Mutating a minibinder against a phenylalanine--tRNA ligase domain

The starting design is a 77-residue minibinder that lays its first strand along a strand of its target, the FDX-ACB domain of the phenylalanine--tRNA ligase beta subunit from Leptospira interrogans serogroup Icterohaemorrhagiae serovar copenhageni.

Target: SQFPEAEIDLSILVGEKENTNVFTDLVKLERIPELKEGWVYSQFMGGNVPEGKKSVSYRFRLVNYERTFTQERIKEISDQLVILAGKNGFVLR

Starting design: GYAELEARLNNDPNIRLVLPRAPEKLEDMDDDEYEYYLATAEFHPIGSDEPFLVVKAILKVSKEFGNITIKKILEIQ

The predicted pose of the binder on its target:
């Protein structure tokens, strides 16, 4: 793409027995046209993470082949992902 | 090999795994319990943006829980 890419990071607190792959799969089902990749960027337990939980951060790479992203469009996508996480019972951090 | 290091990294809850780029799925390794990925992996102390170790590794990801562990370190960078 000849236009600058954008990134969205989203962090959630997840039970250690909850499947963190589910969120990236759910995001794929949203069929967001600019969203090209999503992956677990960071994962850890310990520190200030409550017992029985894990901290998971996702990174999403956004590409637009037609125009430079507006902040409004990035926010729309970010809001969509936040809503999706909440609908599926994930606690945002 | 790196078996002792792999075990240490897999079992220390105070080490934060970071994948700076999207991992590459190794479809031919897929099984009922795990998916496998080739990745550059960074290991950080919790609360630090500075890795103490960077490796090229095969990672395994639990299909049930999504937990990421090291299957095999291929090289230390």
């Amino acid at each position: 793409s000849q236009f600058p890419e954008a990134e969205i990071d989203l962090s959630i607190l997840v039970g250690e027995k909850e499947n963190t792959n589910v969120f990236t799969d759910l995001v794929k089902l949203e069929r967001i046209p600019e969203l090209k990749e999503g992956w677990v960027y960071s994962q850890f337990m310990g520190g200030n993470v409550p017992e029985g939980k894990k901290s998971v951060s996702y990174r999403f790479r956004l590409v637009n082949y037609e125009r430079t992203f507006t902040q409004e469009r990035i926010k729309e996508i970010s809001d969509q992902l936040v809503i999706l996480a909440g609908k599926n019972g994930f606690v945002l951090r | 090999g790196y078996a002792e290091l792999e075990a240490r990294l897999n079992n220390d809850p105070n080490i934060r795994l970071v994948l700076p780029r999207a991992p590459e799925k190794l479809e031919d390794m897929d099984d009922d319990e795990y998916e496998y990925y080739l990745a550059t992996a960074e290991f950080h102390p919790i609360g630090s943006d500075e890795p103490f170790l960077v490796v090229k590794a095969i990672l395994k990801v639990s299909k049930e829980f999504g937990n990421i562990t090291i299957k095999k370190i291929l090289e230390i960078q």

Binder residues 16–19 run beside target W39–F44, with binder A22 and P23 resting on target W39 and binder I46 on target F44, G46 and G47. Binder residues 62–68 form a second patch around target K17–N21, V40 and K54. Everything said here about structure and binding comes from computed predictions, not measurements.

Each mutant is made from the best binder so far, the incumbent. Residues belong to the binder unless marked as the target's.

1. What does A7E do, at a first-helix position with no steady target contact? It ranks higher and becomes the incumbent. E7 makes no steady contact either, although P20 gains a backbone hydrogen bond to target R59. The contacts offer no direct explanation.

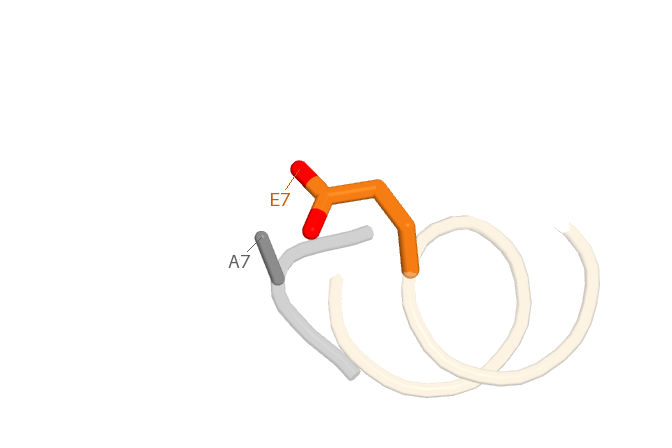
A7E, with no target residue near enough to draw; close-ups show old side chains in gray, new ones in orange and target residues in blue. Dashes in these pictures mark polar contacts in a single prediction; the discussion ignores those that don't recur across predictions.

2. A22 touches target W39, while F65 rests on target K17 and makes backbone bonds to target T20 and K54. How does A22M/F65Y fare? Predicted binding is essentially unchanged, so the incumbent stays. M22 also reaches target E37, Y65 keeps the old contacts, and P20 loses its bond. Both larger side chains apparently fit.

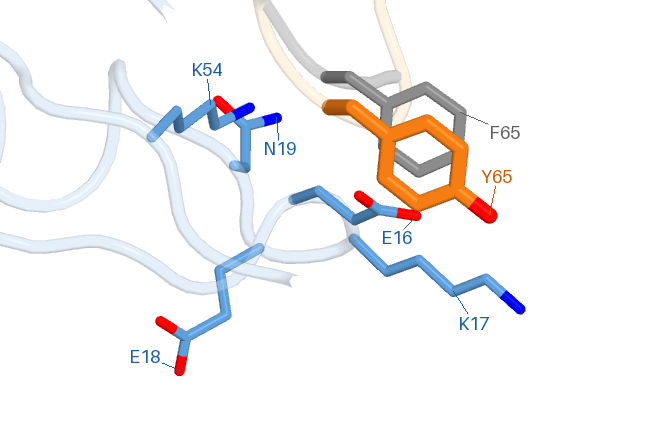
F65Y beside target K17, N19 and K54.

3. What about A22V/I46Y/K63M/G66L, where the old residues respectively meet target W39, F44, N19 and, faintly, T20? It ranks far lower, with no reliable placement on the target. Leucine may crowd the space glycine leaves open, but any of the four could be responsible.

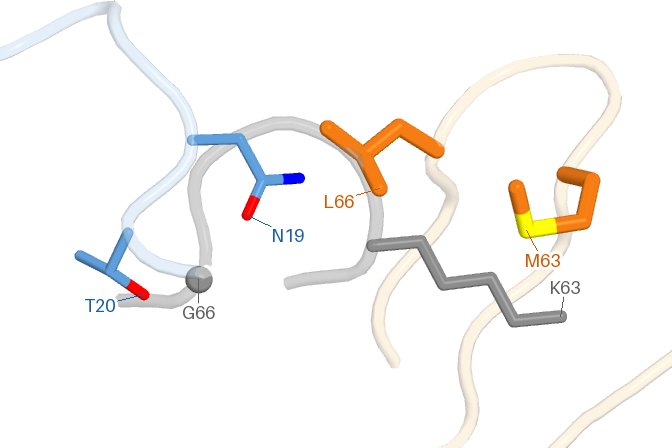
G66L and K63M laid onto the incumbent's pose, near target N19 and T20.

4. R16 and L17 hydrogen-bond to target S42, R21 grazes target W39, and I46 lies against target F44. What follows from R16E/L17R/R21E/I46V? Predicted binding is greatly reduced. The binder shifts: E16 keeps its bond, but R17 loses its own and V46 has no steady contact. Disturbed strand pairing and lost hydrophobic packing may both contribute.

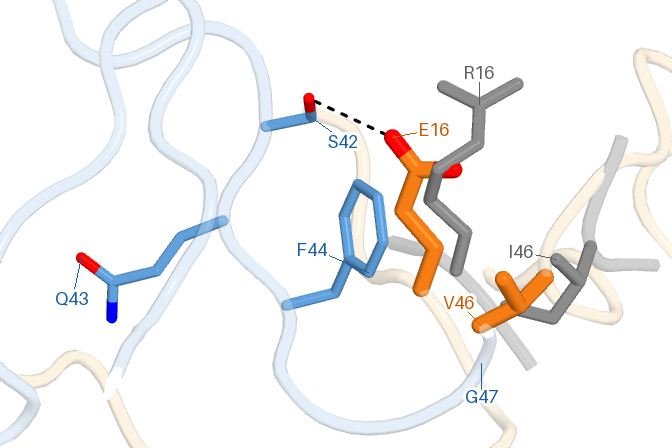
R16E and I46V with target S42, Q43, F44 and G47.

5. G1 has no steady contact, P20 bonds to target R59, R21 skims target W39, and N67 bonds to target K54. Where does G1Q/P20D/R21E/N67S rank? Far lower, and no dependable complex emerges. Losing proline's rigidity or asparagine's reach could matter, though neither is tested alone.

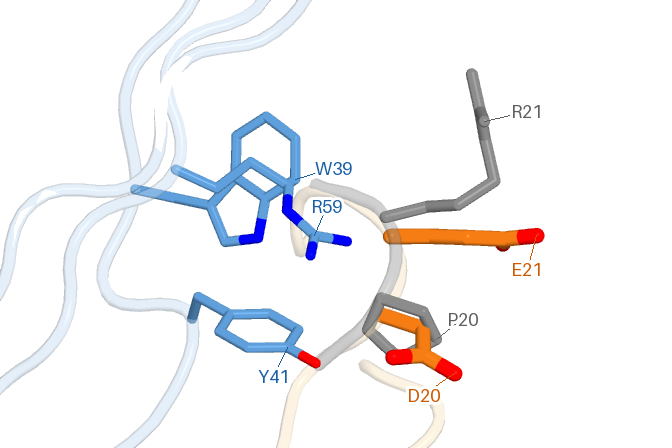
P20D and R21E with target W39, Y41 and R59.

6. P13 brushes target F44 and M45, L17 and P20 bond to target S42 and R59 respectively, and G66 sits near target T20. What comes of P13A/L17V/P20E/G66Y? It is predicted to be very damaging. The docking is uncertain, perhaps because removing prolines loosens the loops or tyrosine is too bulky at 66.

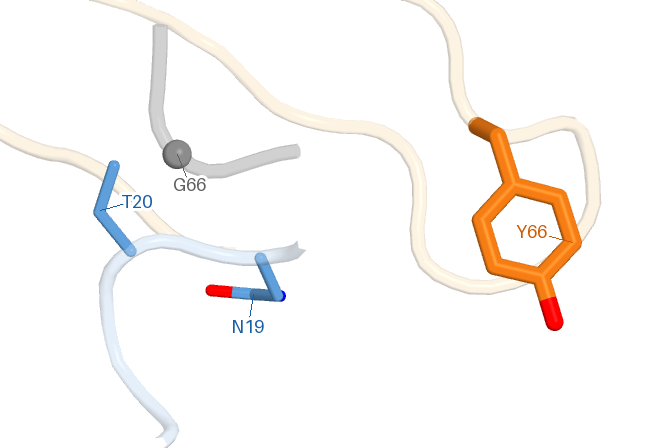
G66Y laid onto the incumbent's pose, near target N19 and T20.

7. L19 makes backbone bonds to target W39 and Y41, while R21, I46 and F65 meet target W39, F44 and K17 respectively. How does L19R/R21M/I46V/F65I compare? It is predicted to diminish binding sharply. No trustworthy arrangement is found, so contacts cannot identify the cause.

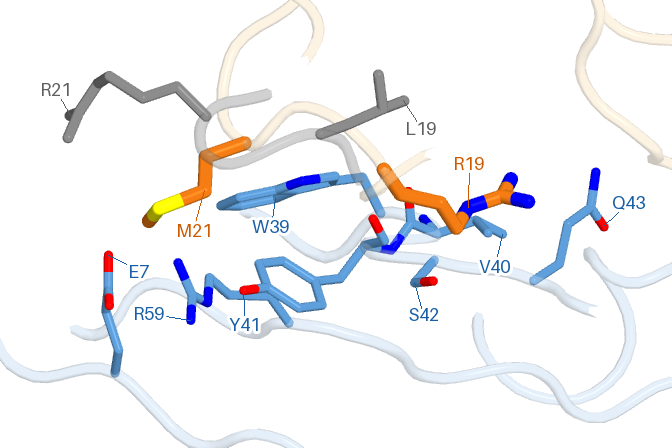
L19R and R21M laid onto the incumbent's pose, near target W39–Q43 and R59.

8. L17 and L19 bond to the target strand, A22 touches target W39, and F65 touches target K17. What does the all-hydrophobic exchange L17F/L19M/A22I/F65L do? It ranks lower. F17, M19, I22 and L65 add packing on target Q43, V40, E37 and E18 respectively, while P20 loses its bond. More contact evidently need not mean a better fit.

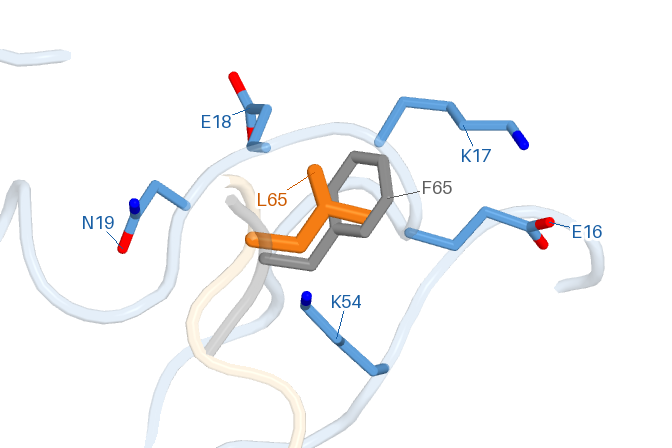
F65L beside target K17, E18 and K54.

9. With L17 bonded to target S42 and F65 against target K17, what is the effect of L17A/F65Y? Predicted binding is severely reduced, with no convincing bound position. Since F65Y is tolerated in mutant 2, suspicion falls on L17A, whose lost bulk may have supported the pairing strand.

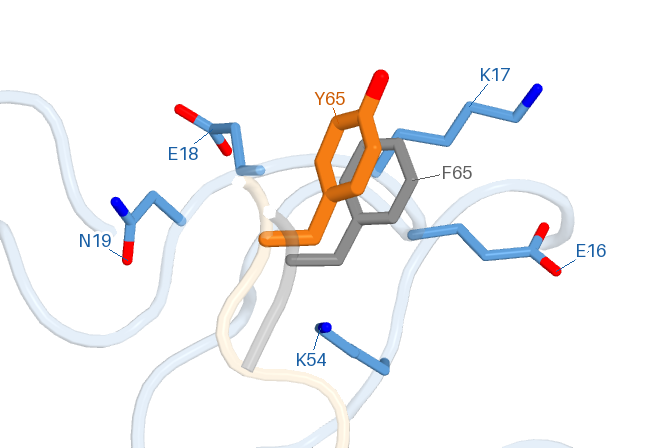
F65Y with target E16–N19 and K54.

10. R21 and A22 lie by target W39, I46 by target F44 and F65 by target K17. How does R21N/A22K/I46K/F65L fare? It is predicted to be very harmful. K22 forms a salt bridge with target E37, but K46 leaves target F44. The new charge pair may not repay the lost hydrophobic contact.

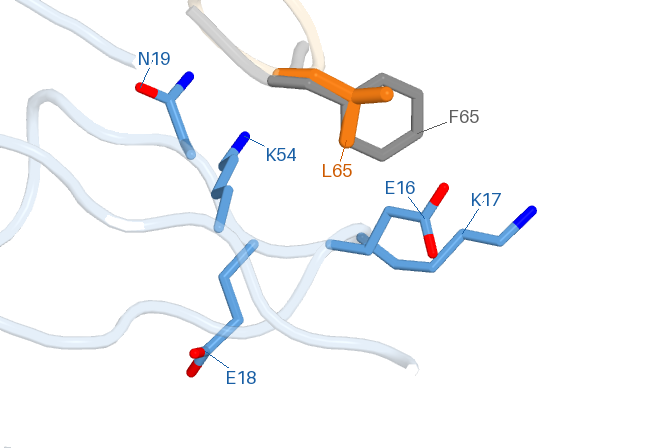
F65L with target E16–N19 and K54.

11. What of R21Q/A22S/E64N/I68V, where R21 and A22 adjoin target W39, E64 bonds to target N19, and I68 sits on target V40 and Q43? It ranks far lower. S22 bonds to target E37, but N64 loses its bond, V68 leaves target V40, and the strand's bonds to target S42 disappear. Both patches seem to suffer.

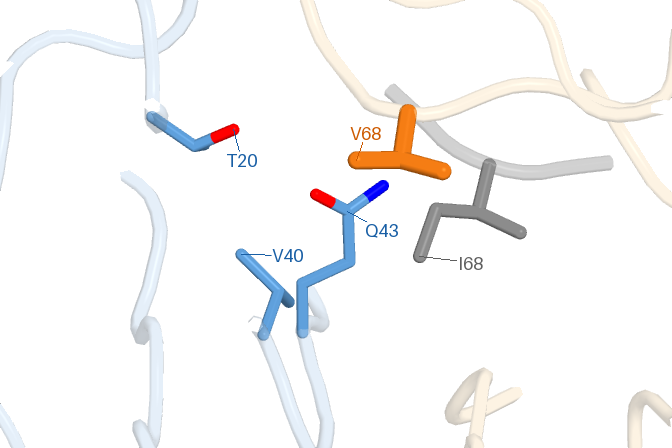
I68V with target T20, V40 and Q43.

12. R16 hydrogen-bonds to target S42. What does the charge reversal R16E do alone? It is predicted to diminish binding greatly. E16 keeps the bond and touches target F44, yet the binder shifts and loses backbone bonds to target S42, R59 and N19. The cost probably lies in that wider movement.

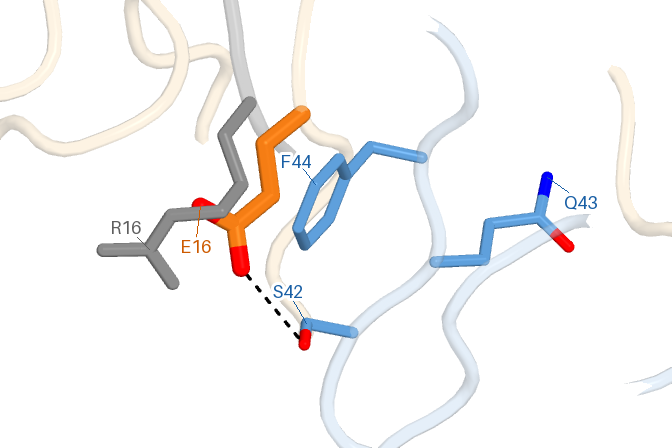
R16E with target S42, Q43 and F44.

13. A22 rests on target W39 and F65 on target K17. How does A22P/F65T compare? It is predicted to boost binding and becomes the incumbent. P22 spans target E37 and W39, and T65 adds a hydrogen bond with target T20. L17 and S62 regain backbone bonds to target Q43 and N21 respectively, while P20 loses its bond. Proline may stiffen its loop and small, polar threonine may suit the polar target loop, but their shares cannot be separated.

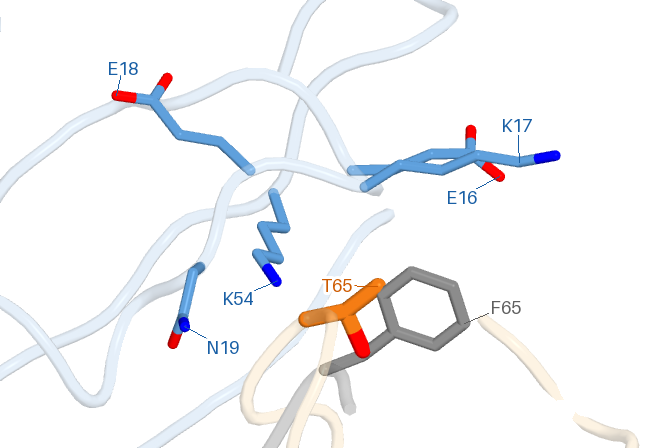
F65T beside target K17, N19 and K54.

14. What happens when L19S shrinks the residue bonded to target W39 and Y41? The mutation is predicted to be harmless but no gain, and the incumbent stays. S19 keeps those bonds, which run through the backbone and so probably do not need leucine.

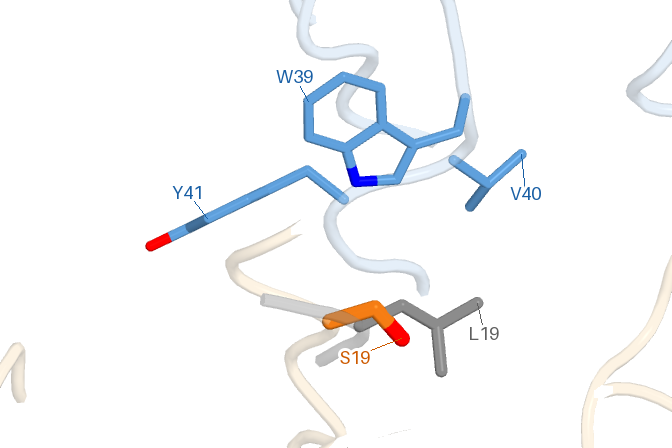
L19S with target W39, V40 and Y41.

15. N14 grazes target G46 and G47, L17 and L19 pair with the target strand, and N67 bonds to target E16 and K54. Where does N14H/L17F/L19I/N67Q rank? Far lower. Q67 loses asparagine's bonds, and F17 no longer pairs with target Q43. Glutamine's extra length may misplace its amide, though the other mutations could contribute.

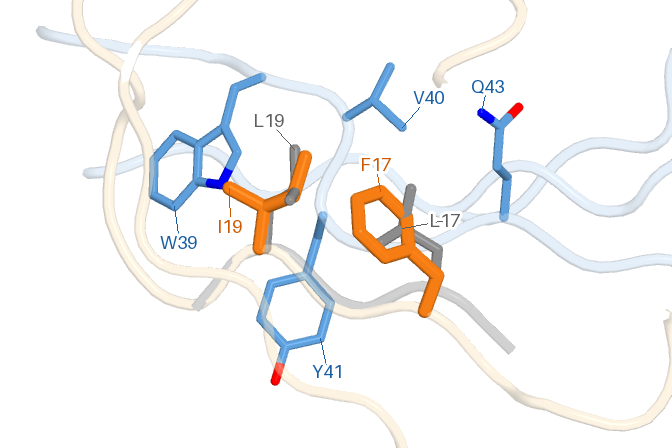
L19I and L17F with target W39, V40, Y41 and Q43.

16. R16 now touches target F44 as well as S42, and D31 has no steady contact. What does R16E/D31T do? It is predicted to be tolerated, ranking about level, and is not kept. E16 retains both target partners, and T31 stays clear. In contrast to mutant 12, P22 and T65 may steady the interface, though D31T could also play a part.

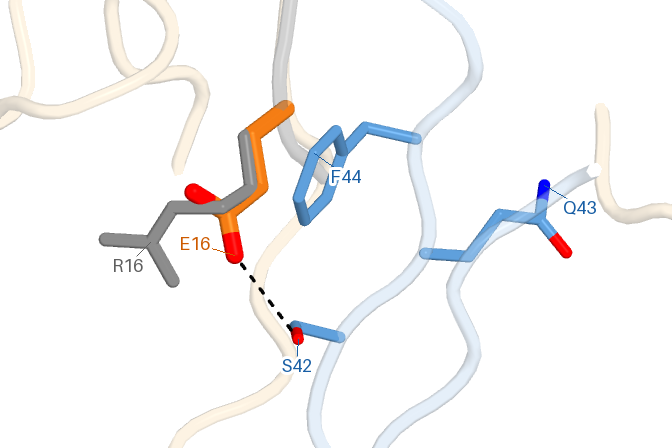
R16E beside target S42–F44.

17. L19 pairs with target Y41, and T65 bonds to target T20 and K54. What results from L19Y/T65Y? Predicted binding is strongly reduced. Y19 keeps its backbone bonds, but Y65 lacks threonine's extra bond with target T20, and L17 unpairs from target Q43. Losing threonine may explain part of this, and bulk at 19 may add to it.

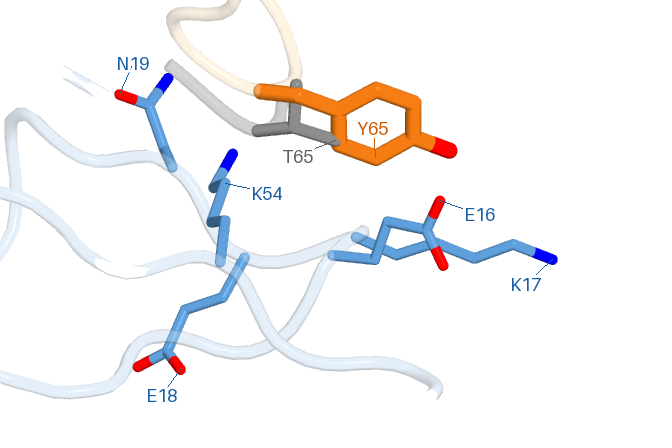
T65Y beside target K17, N19 and K54.

18. N14 brushes target G46 and G47, R16 meets target S42 and F44, R21 skims target W39, and K71 has no steady contact. How does N14G/R16E/R21Q/K71H fare? It is predicted to be advantageous and becomes the incumbent. G14 bonds backbone to backbone with target M45, the other three change their contacts little, and K63 loses its bond to target N19. Glycine's flexibility may extend the strand pairing, although no mutant isolates it.

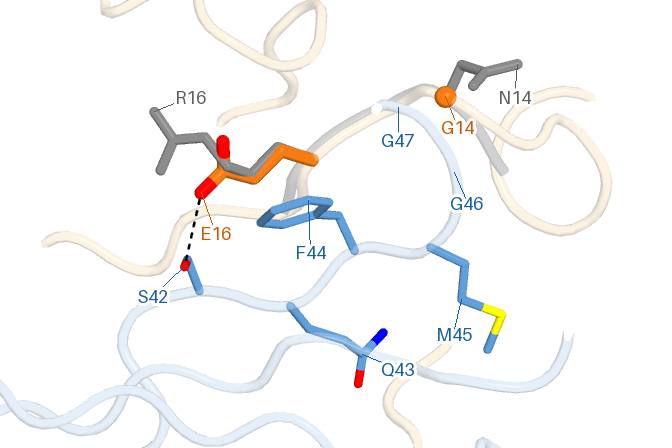
R16E and N14G with target S42–G47.

The best design is mutant 18, which carries A7E/N14G/R16E/R21Q/A22P/F65T/K71H. It ranks far higher than the start, and its interface is confidently predicted.

Final design: GYAELEERLNNDPGIELVLPQPPEKLEDMDDDEYEYYLATAEFHPIGSDEPFLVVKAILKVSKETGNITIHKILEIQ

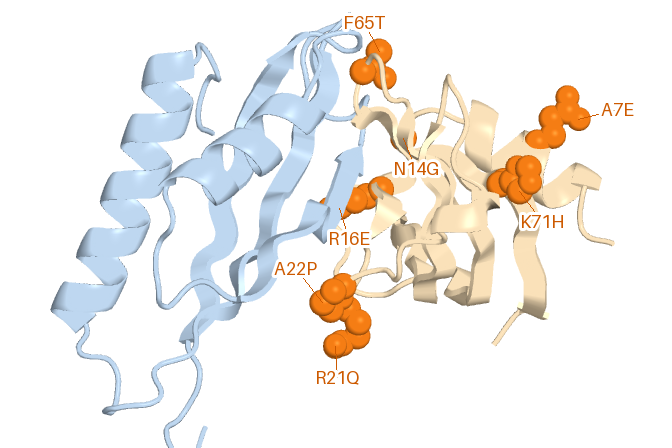
The final complex, with the target pale blue, the binder pale orange and side chains that differ from the start as orange spheres.

The predictions favor a binder whose backbone pairs with target M45, Q43 and Y41 through positions 14, 17 and 19. The best design has glycine at 14 and leucine at 17 and 19, though serine also serves at 19. Nonpolar side chains surround this pairing: V18 on target Y41, P22 and P23 on target W39, I46 on target F44 and I68 on target V40. Near target T20 and K54, the favored residues are compact and polar, T65 and N67.

Changes best avoided, though seen only in combinations, include bulk at 66 and replacing L17, P20, I46, N67 or I68. Glutamate at 16 depends on its context, and added packing or a salt bridge does not by itself promise better predicted binding.